Mutational analysis of a nanobody designed against a HicA family toxin

The target was a bacterial HicA family toxin of a type II toxin-antitoxin system.

Target sequence: MPTFGAINRRDLIYYLKQLGFEGPYSGKRHQFMIKDELRLIIPNPHEGDISKSLLSKILRQAQVSKDDWEAL

Starting nanobody sequence, numbered sequentially along the chain: EVQLVESGGGLVQPGGSLRLSCAASRFTFSDFLMYWVRQAPGKGLEWVSEIEPKSGSTKYPDSVKGRFTISRDNAKNTLYLQMNSLRPEDTAVYYCAATPPENDEGYVYRFKYRGQGTLVTVSS

Modelled complex:
Amino acid sequence: MPTFGAINRRDLIYYLKQLGFEGPYSGKRHQFMIKDELRLIIPNPHEGDISKSLLSKILRQAQVSKDDWEAL
Amino acid sequence: EVQLVESGGGLVQPGGSLRLSCAASRFTFSDFLMYWVRQAPGKGLEWVSEIEPKSGSTKYPDSVKGRFTISRDNAKNTLYLQMNSLRPEDTAVYYCAATPPENDEGYVYRFKYRGQGTLVTVSS
Repeated sequence: MPTFGAINRRDLIYYLKQLGFEGPYSGKRHQFMIKDELRLIIPNPHEGDISKSLLSKILRQAQVSKDDWEAL
Repeated sequence: EVQLVESGGGLVQPGGSLRLSCAASRFTFSDFLMYWVRQAPGKGLEWVSEIEPKSGSTKYPDSVKGRFTISRDNAKNTLYLQMNSLRPEDTAVYYCAATPPENDEGYVYRFKYRGQGTLVTVSS
């Protein structure tokens, strides 16, 4: 179960799949995932773990609340 | 108001081919990243191809790579999807869609525009 904090890229993808995202797919610069009308960019692994602040930004843009995230 | 109209769908046998068209109007077509997505009965949307506005670079998921070819004609504001070697699992409503190009600030992009779709049925 994810906490609302720093997360590695593999775990981010795993939980996004549980939210109904398909992928990951290879883009030109980044991998991305698709759900309904949303195209979500997966941060580049060269940046290490995805920080809490970056995760918060991604989830906000995807309209996933903290409560919904933590209930996965 | 942006308008996208898909056409070219129909009933085809497995192994057959179809070419879909998407007529675009009321926006600067040449500036937008264009997509084809599909929705099979009872499923969510699946991305099936994209084409970049400037480079013309194309991308496909493994499920259609080698069988589908996306193209665009900016002079005619038209997007195409050539579908070859069709399989029953390709049966879906196909939609074209547009989104602004990605930038360094955004991580989630929403398809801004999507037409009514065109039905492709692949059945023997």

All structures were predicted and each effect was computed by comparing their interfaces; nothing was measured.

Following Tyr107Val in CDR3, the complex showed impaired predicted binding. Binder Tyr107 had rested against target Ile41, Pro43, Leu54, Lys57 and Ile58, with backbone hydrogen bonds to Ile41 and Gln61. The mutant could not be placed reliably on the target, probably because valine is too short to cover this largely hydrophobic patch. The starting design was retained.

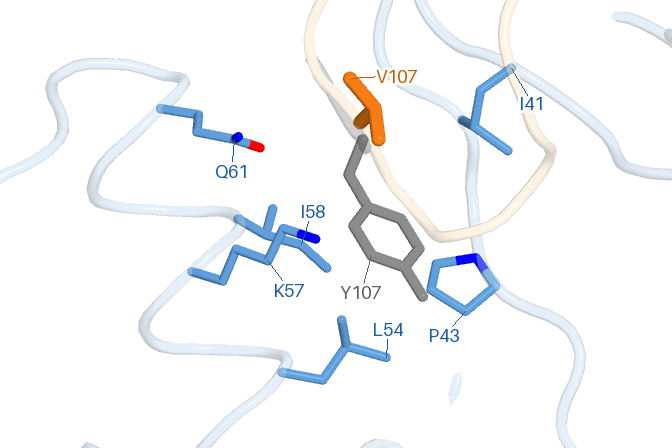
Tyr107Val, with the old side chain in gray, the new one in orange, and target Ile41, Pro43, Leu54, Lys57, Ile58 and Gln61 in blue. Dashes in these pictures mark polar contacts in a single prediction; only those that persist from model to model count as bonds in the text.

Our calculations indicated that Gly106Asp in CDR3 strongly favored complex formation. The glycine had only grazed target Ile41 and Gln61, whereas aspartate hydrogen-bonded to Gln61. Elsewhere, contacts shifted: binder Leu33 reached target Arg39 and binder Lys59 bonded to the backbone of target Ser26, while binder Pro61 left target Tyr25. The new polar contact and a less flexible loop may both have helped. This mutant became the best design so far.

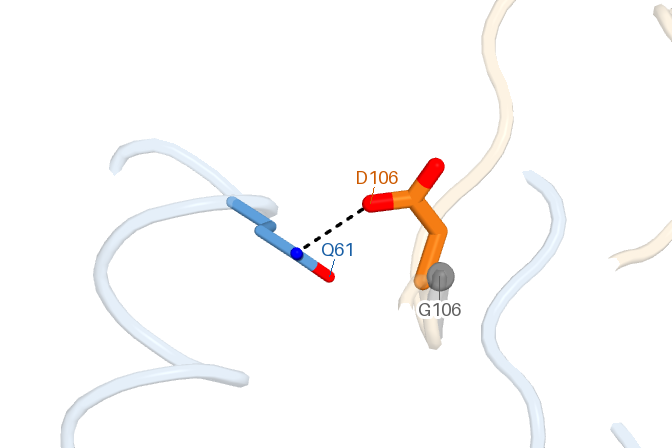
Gly106Asp, shown with target Gln61.

The Asp106Tyr variant showed reduced predicted binding. The hydrogen bond to target Gln61 disappeared, and the ring made only marginal contact with that residue and target Ile41. The added bulk apparently offered little in return, and aspartate was kept.

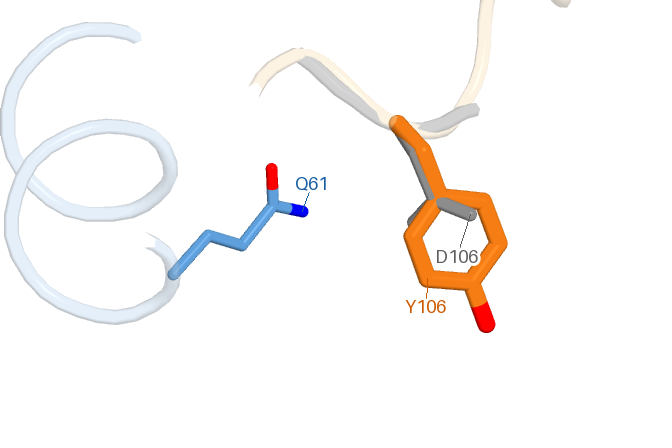
Asp106Tyr, shown with target Gln61.

Following Tyr107Thr, modelled binding was severely impaired. The tyrosine had covered target Ile41, Pro43, Leu54 and Ile58, and without it no dependable binding geometry emerged. Threonine resembles valine in size, which again suggested that this surface needs a large side chain. The mutation was discarded.

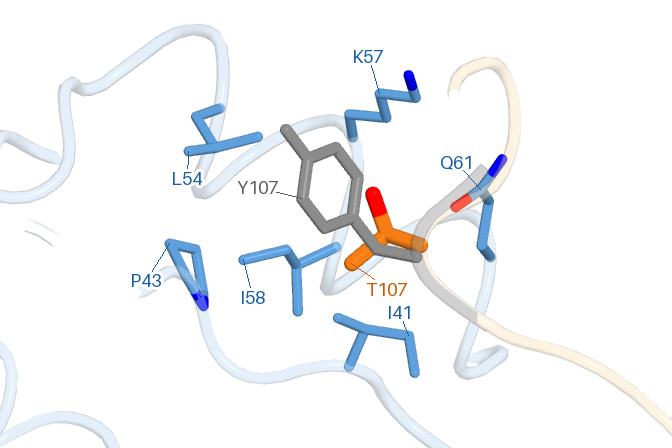
Tyr107Thr, shown with target Ile41, Pro43, Leu54, Lys57, Ile58 and Gln61.

Our calculations indicated that Asn103Thr/Tyr107Thr strongly disfavored complex formation. Binder Asn103, in CDR3, had made no persistent contact with the target, and the mutant's placement was again uncertain. Tyr107Thr alone had been enough to cause a large loss, and the added mutation did not rescue it. Neither was kept.

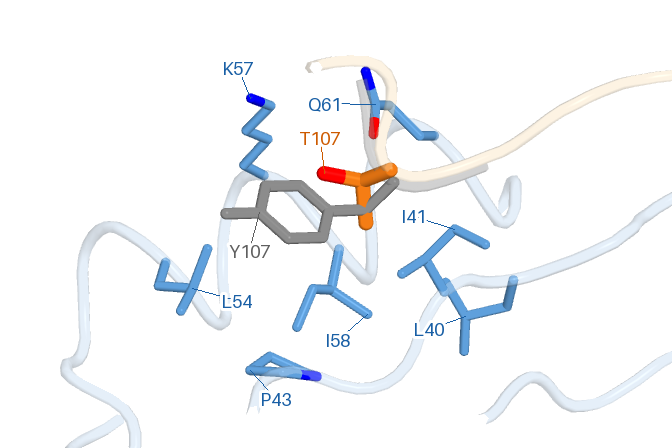
Tyr107Thr in the double mutant, shown with target Leu40, Ile41, Pro43, Leu54, Lys57, Ile58 and Gln61.

The Asp106Val variant showed greatly reduced predicted binding and was dropped. Valine could not reproduce the side-chain hydrogen bond to target Gln61 and scarcely met that residue. Gains elsewhere, including a bond from binder Tyr35 to target Arg39, did not compensate. A nonpolar side chain that branches next to the backbone may also suit this part of the loop poorly.

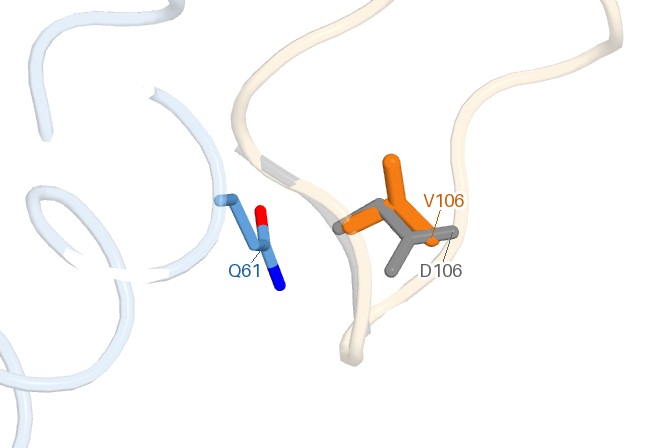
Asp106Val, shown with target Gln61.

Following Val108Leu/Arg110Tyr in CDR3, the complex showed severely impaired computed binding. Binder Val108 had nestled among target Leu38, Leu40, Gln61 and Ala62, while binder Arg110 lay against target Leu38 and hydrogen-bonded to target Gln63. The mutant had no well-defined position on the target and was rejected. Crowding by leucine and loss of the arginine contacts were both plausible causes, but they could not be separated.

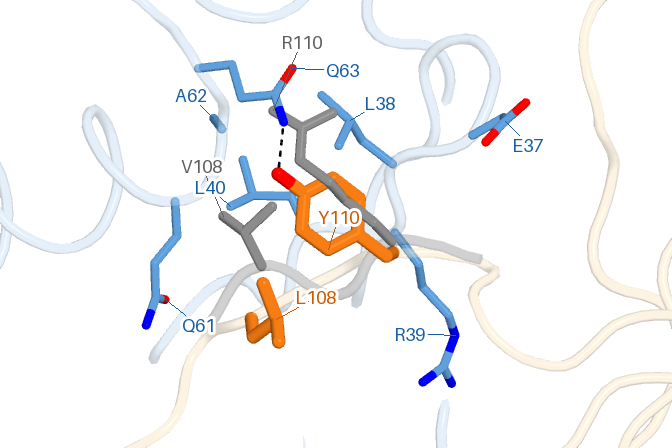
Val108Leu/Arg110Tyr, shown with target Glu37, Leu38, Arg39, Leu40, Gln61, Ala62 and Gln63.

Our calculations indicated that Thr99Met in CDR3 favored complex formation. Threonine had made no consistent target contact, whereas the longer methionine lightly brushed target Glu37 and Arg39. Binder Tyr35 also regained its hydrogen bond to target Arg39. Methionine may have filled spare room beside that arginine, although its direct contacts were slight. The mutation joined Asp106 in the best design so far.

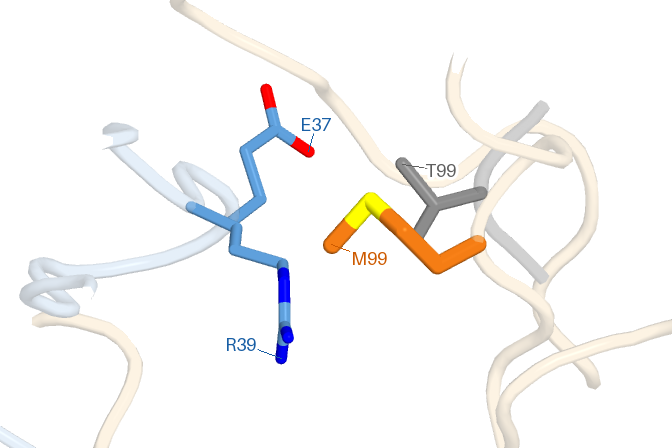
Thr99Met, shown with target Glu37 and Arg39.

The Asp106Val variant of this Met99 design showed greatly reduced predicted binding. The side-chain bond to target Gln61 was lost as before, and a new bond to Gln61 from the backbone of binder Glu105 did not make up the difference. The penalty thus held in both backgrounds, and aspartate stayed.

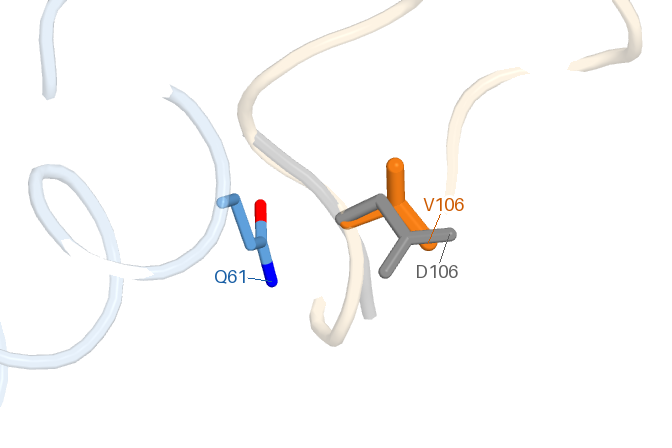
Asp106Val in the Met99 design, shown with target Gln61.

Following Lys59Tyr/Val108Leu, predicted binding was impaired. In CDR2, tyrosine exchanged the lysine's hydrogen bond to the backbone of target Ser26 for contact with target Gly27 and Lys28. Binder Leu108 kept most of the valine's contacts but lost target Ala62, and binder Tyr35 no longer bonded to target Arg39. Either mutation could have been responsible, and neither was carried forward.

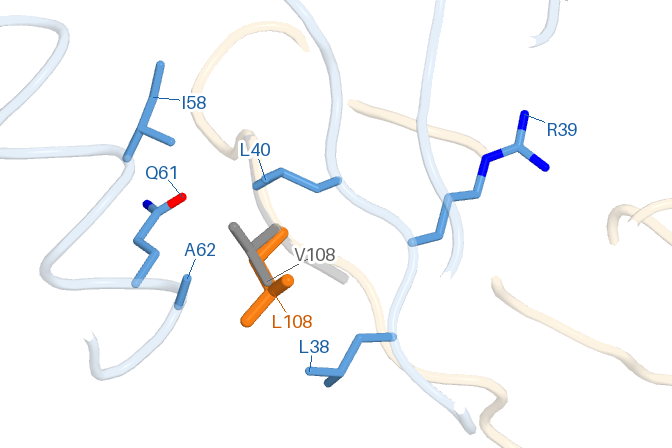
Val108Leu, shown with target Leu38, Arg39, Leu40, Ile58, Gln61 and Ala62.

Our calculations indicated that Asp106Ser/Phe111Leu in CDR3 disfavored complex formation. Serine did not maintain the hydrogen bond to target Gln61, and the bond between binder Tyr35 and target Arg39 was also lost. Leucine preserved both the backbone pairing and the packing that phenylalanine had made with target Glu37. The cost could not be assigned to one mutation, and the pair was set aside.

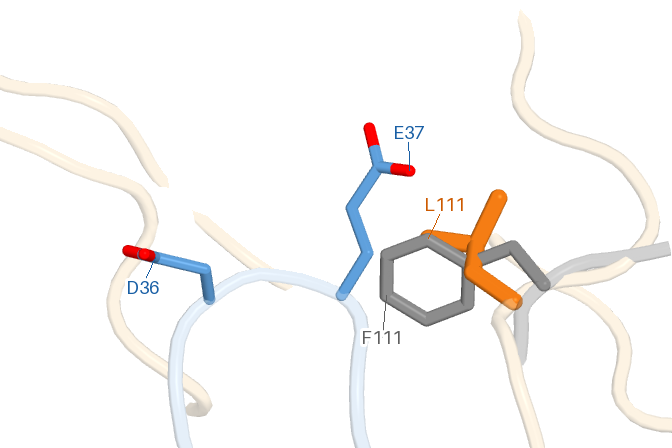
Phe111Leu, shown with target Asp36 and Glu37.

The Leu33Lys variant, altered in CDR1, showed reduced modelled binding. Leucine had lain against target Arg39, and lysine brought a second positive charge close to it. Repulsion probably outweighed a new salt bridge between binder Arg114 and target Glu37. Leucine was retained.

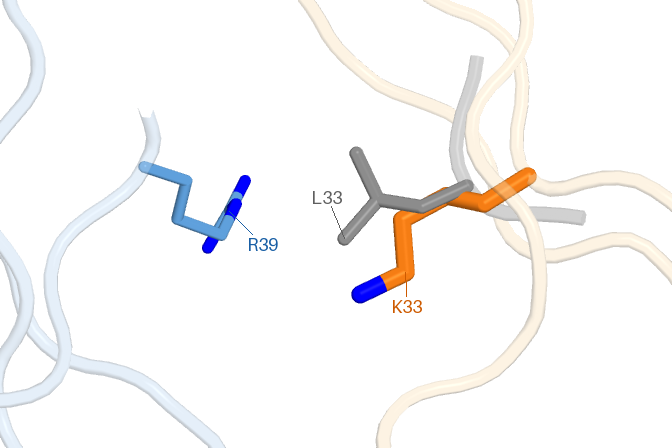
Leu33Lys, shown with target Arg39.

Following Tyr35His/Asp106Ser, the complex showed improved predicted binding. Binder Tyr35, in CDR1, had contacted target Ile34 and hydrogen-bonded to target Arg39, whereas histidine only skimmed both. Serine likewise gave up the bond to target Gln61, so the contacts did not explain the gain. They did show that neither bond was indispensable in the model. Both mutations joined Met99 in the best design so far.

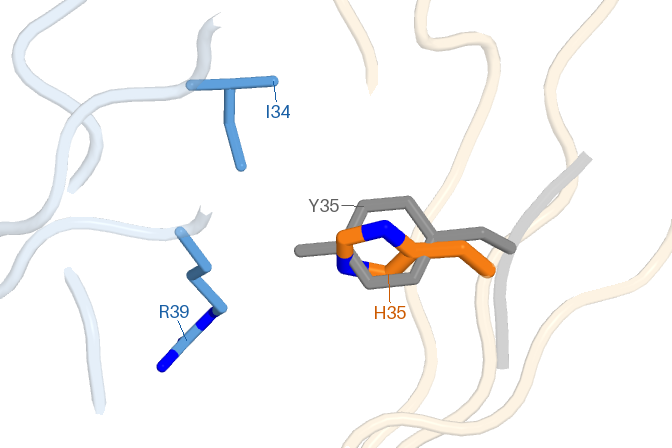
Tyr35His, shown with target Ile34 and Arg39.

Our calculations indicated that Glu52Asp/Glu105Asp disfavored complex formation. Each mutation kept the charge but shortened the side chain. In CDR2, position 52 lost its faint contact with target Lys28, and in CDR3, position 105 kept its backbone bond to target Lys57 but lost that to target Gln61. Shorter reach or a shifted loop may have been responsible. Although binder Arg114 gained a salt bridge to target Glu37, the mutant was not kept.

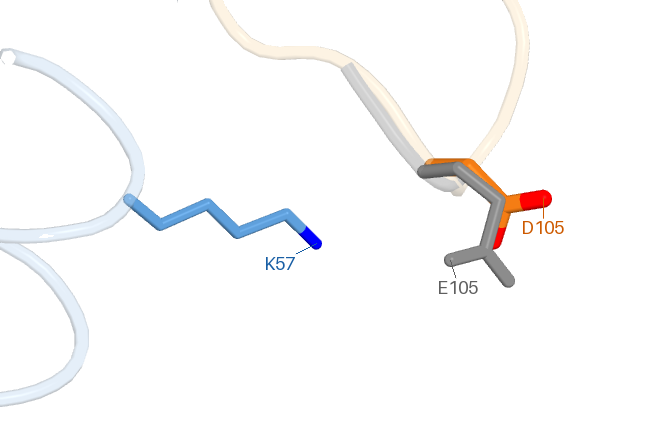
Glu105Asp, shown with target Lys57.

The Val108Trp variant showed greatly reduced predicted binding, and its placement on the target was unreliable. Valine had fitted between Leu38 and Leu40 on a target strand and Gln61 and Ala62 on a target helix. This space was probably too small for an indole ring, and valine was retained.

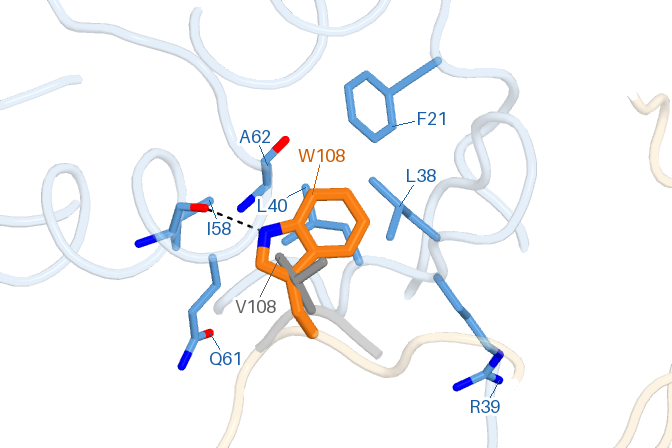
Val108Trp, shown with target Phe21, Leu38, Arg39, Leu40, Ile58, Gln61 and Ala62.

Following Val108Ile/Tyr109Trp, computed binding was severely impaired. Isoleucine lost the contact with target Leu38 and the backbone bond to target Gln61. Tryptophan, like the tyrosine before it, paired with the backbone of target Arg39 and leaned on target Ile41. The visible losses lay at binder position 108, consistent with a tight site, but a cost from tryptophan could not be excluded. Both mutations were discarded.

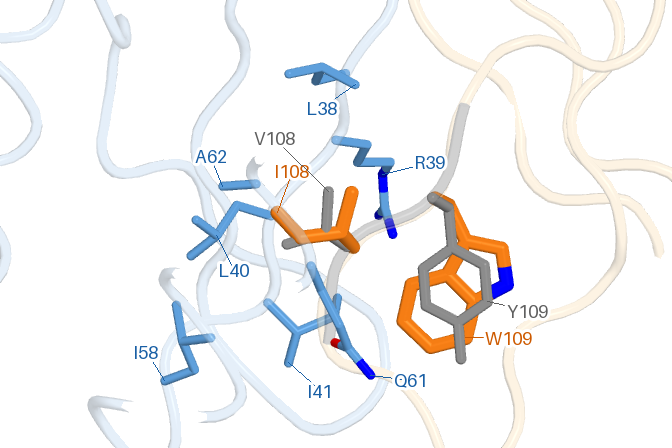
Val108Ile/Tyr109Trp, shown with target Leu38, Arg39, Leu40, Ile41, Ile58, Gln61 and Ala62.

Our calculations indicated that Leu33Val disfavored complex formation. In this background, leucine and valine both made only glancing contact with target Arg39, leaving the difference unexplained. Leucine stayed.

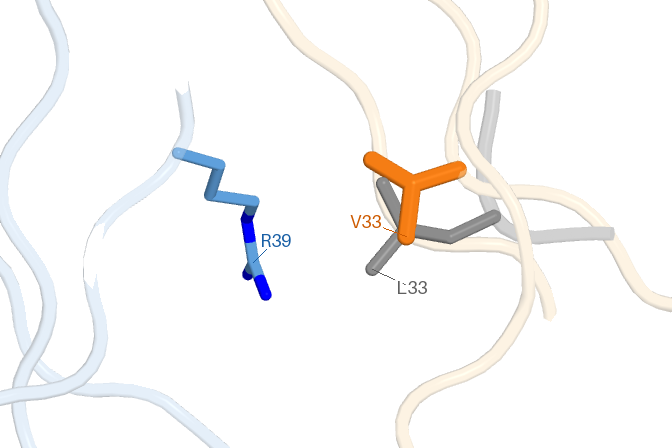
Leu33Val, shown with target Arg39.

The His35Tyr/Ser57Asp variant showed reduced predicted binding and was not adopted. Tyrosine restored the hydrogen bond to target Arg39, and binder Leu45 gained a backbone bond to target Asp36. Position 57 in CDR2 made no lasting target contact with either side chain, so the contacts did not account for the loss. The result was compatible with a preference for histidine at position 35, although the added charge at position 57 could also have caused it.

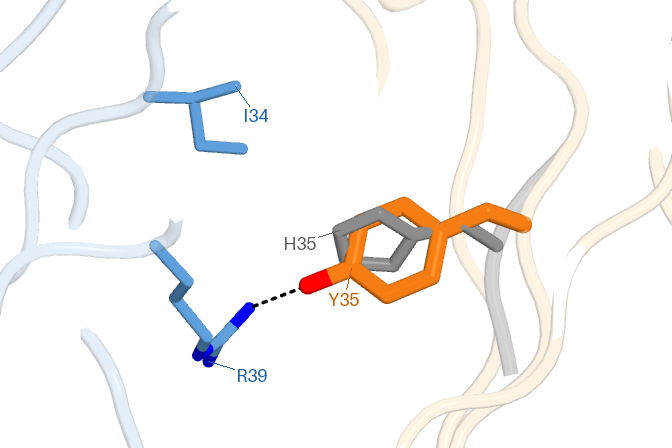
His35Tyr, shown with target Ile34 and Arg39.

The best design overall carried Tyr35His/Thr99Met/Gly106Ser relative to the start. Its interface was modelled with confidence, and its predicted binding was far better than that of the starting nanobody.

Final sequence: EVQLVESGGGLVQPGGSLRLSCAASRFTFSDFLMHWVRQAPGKGLEWVSEIEPKSGSTKYPDSVKGRFTISRDNAKNTLYLQMNSLRPEDTAVYYCAAMPPENDESYVYRFKYRGQGTLVTVSS

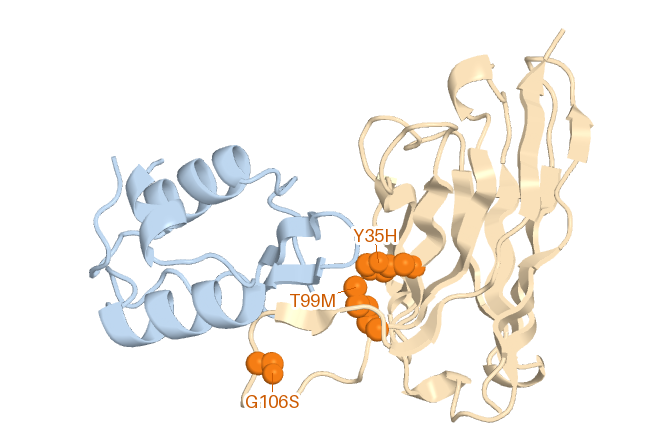
The final complex, with the target in pale blue, the binder in pale orange and the side chains that differ from the start as orange spheres.

Taken together, the predictions favored a CDR3 that ran along the target's strand, with binder Tyr107, Tyr109 and Phe111 pairing backbone to backbone with target Ile41, Arg39 and Glu37, respectively. The clearest side-chain preferences were for a large aromatic residue at binder position 107, covering target Ile41, Pro43, Leu54 and Ile58, and a compact valine at position 108, between strand and helix. Binder Glu50 and Glu102 formed salt bridges with target Arg39, binder Trp47 covered target Tyr25 and Ile34, and binder Lys59 and Arg110 bonded to target Ser26 and Gln63, respectively, although none of these was tested alone.

Around this core, the predictions favored a small polar residue at binder position 106, methionine at 99 and leucine at 33. Histidine at 35 was favored in combination with Ser106. They argued against small side chains at 107, anything larger than valine at 108 (isolated only for tryptophan), valine or tyrosine at 106, and a positive charge at 33, beside target Arg39.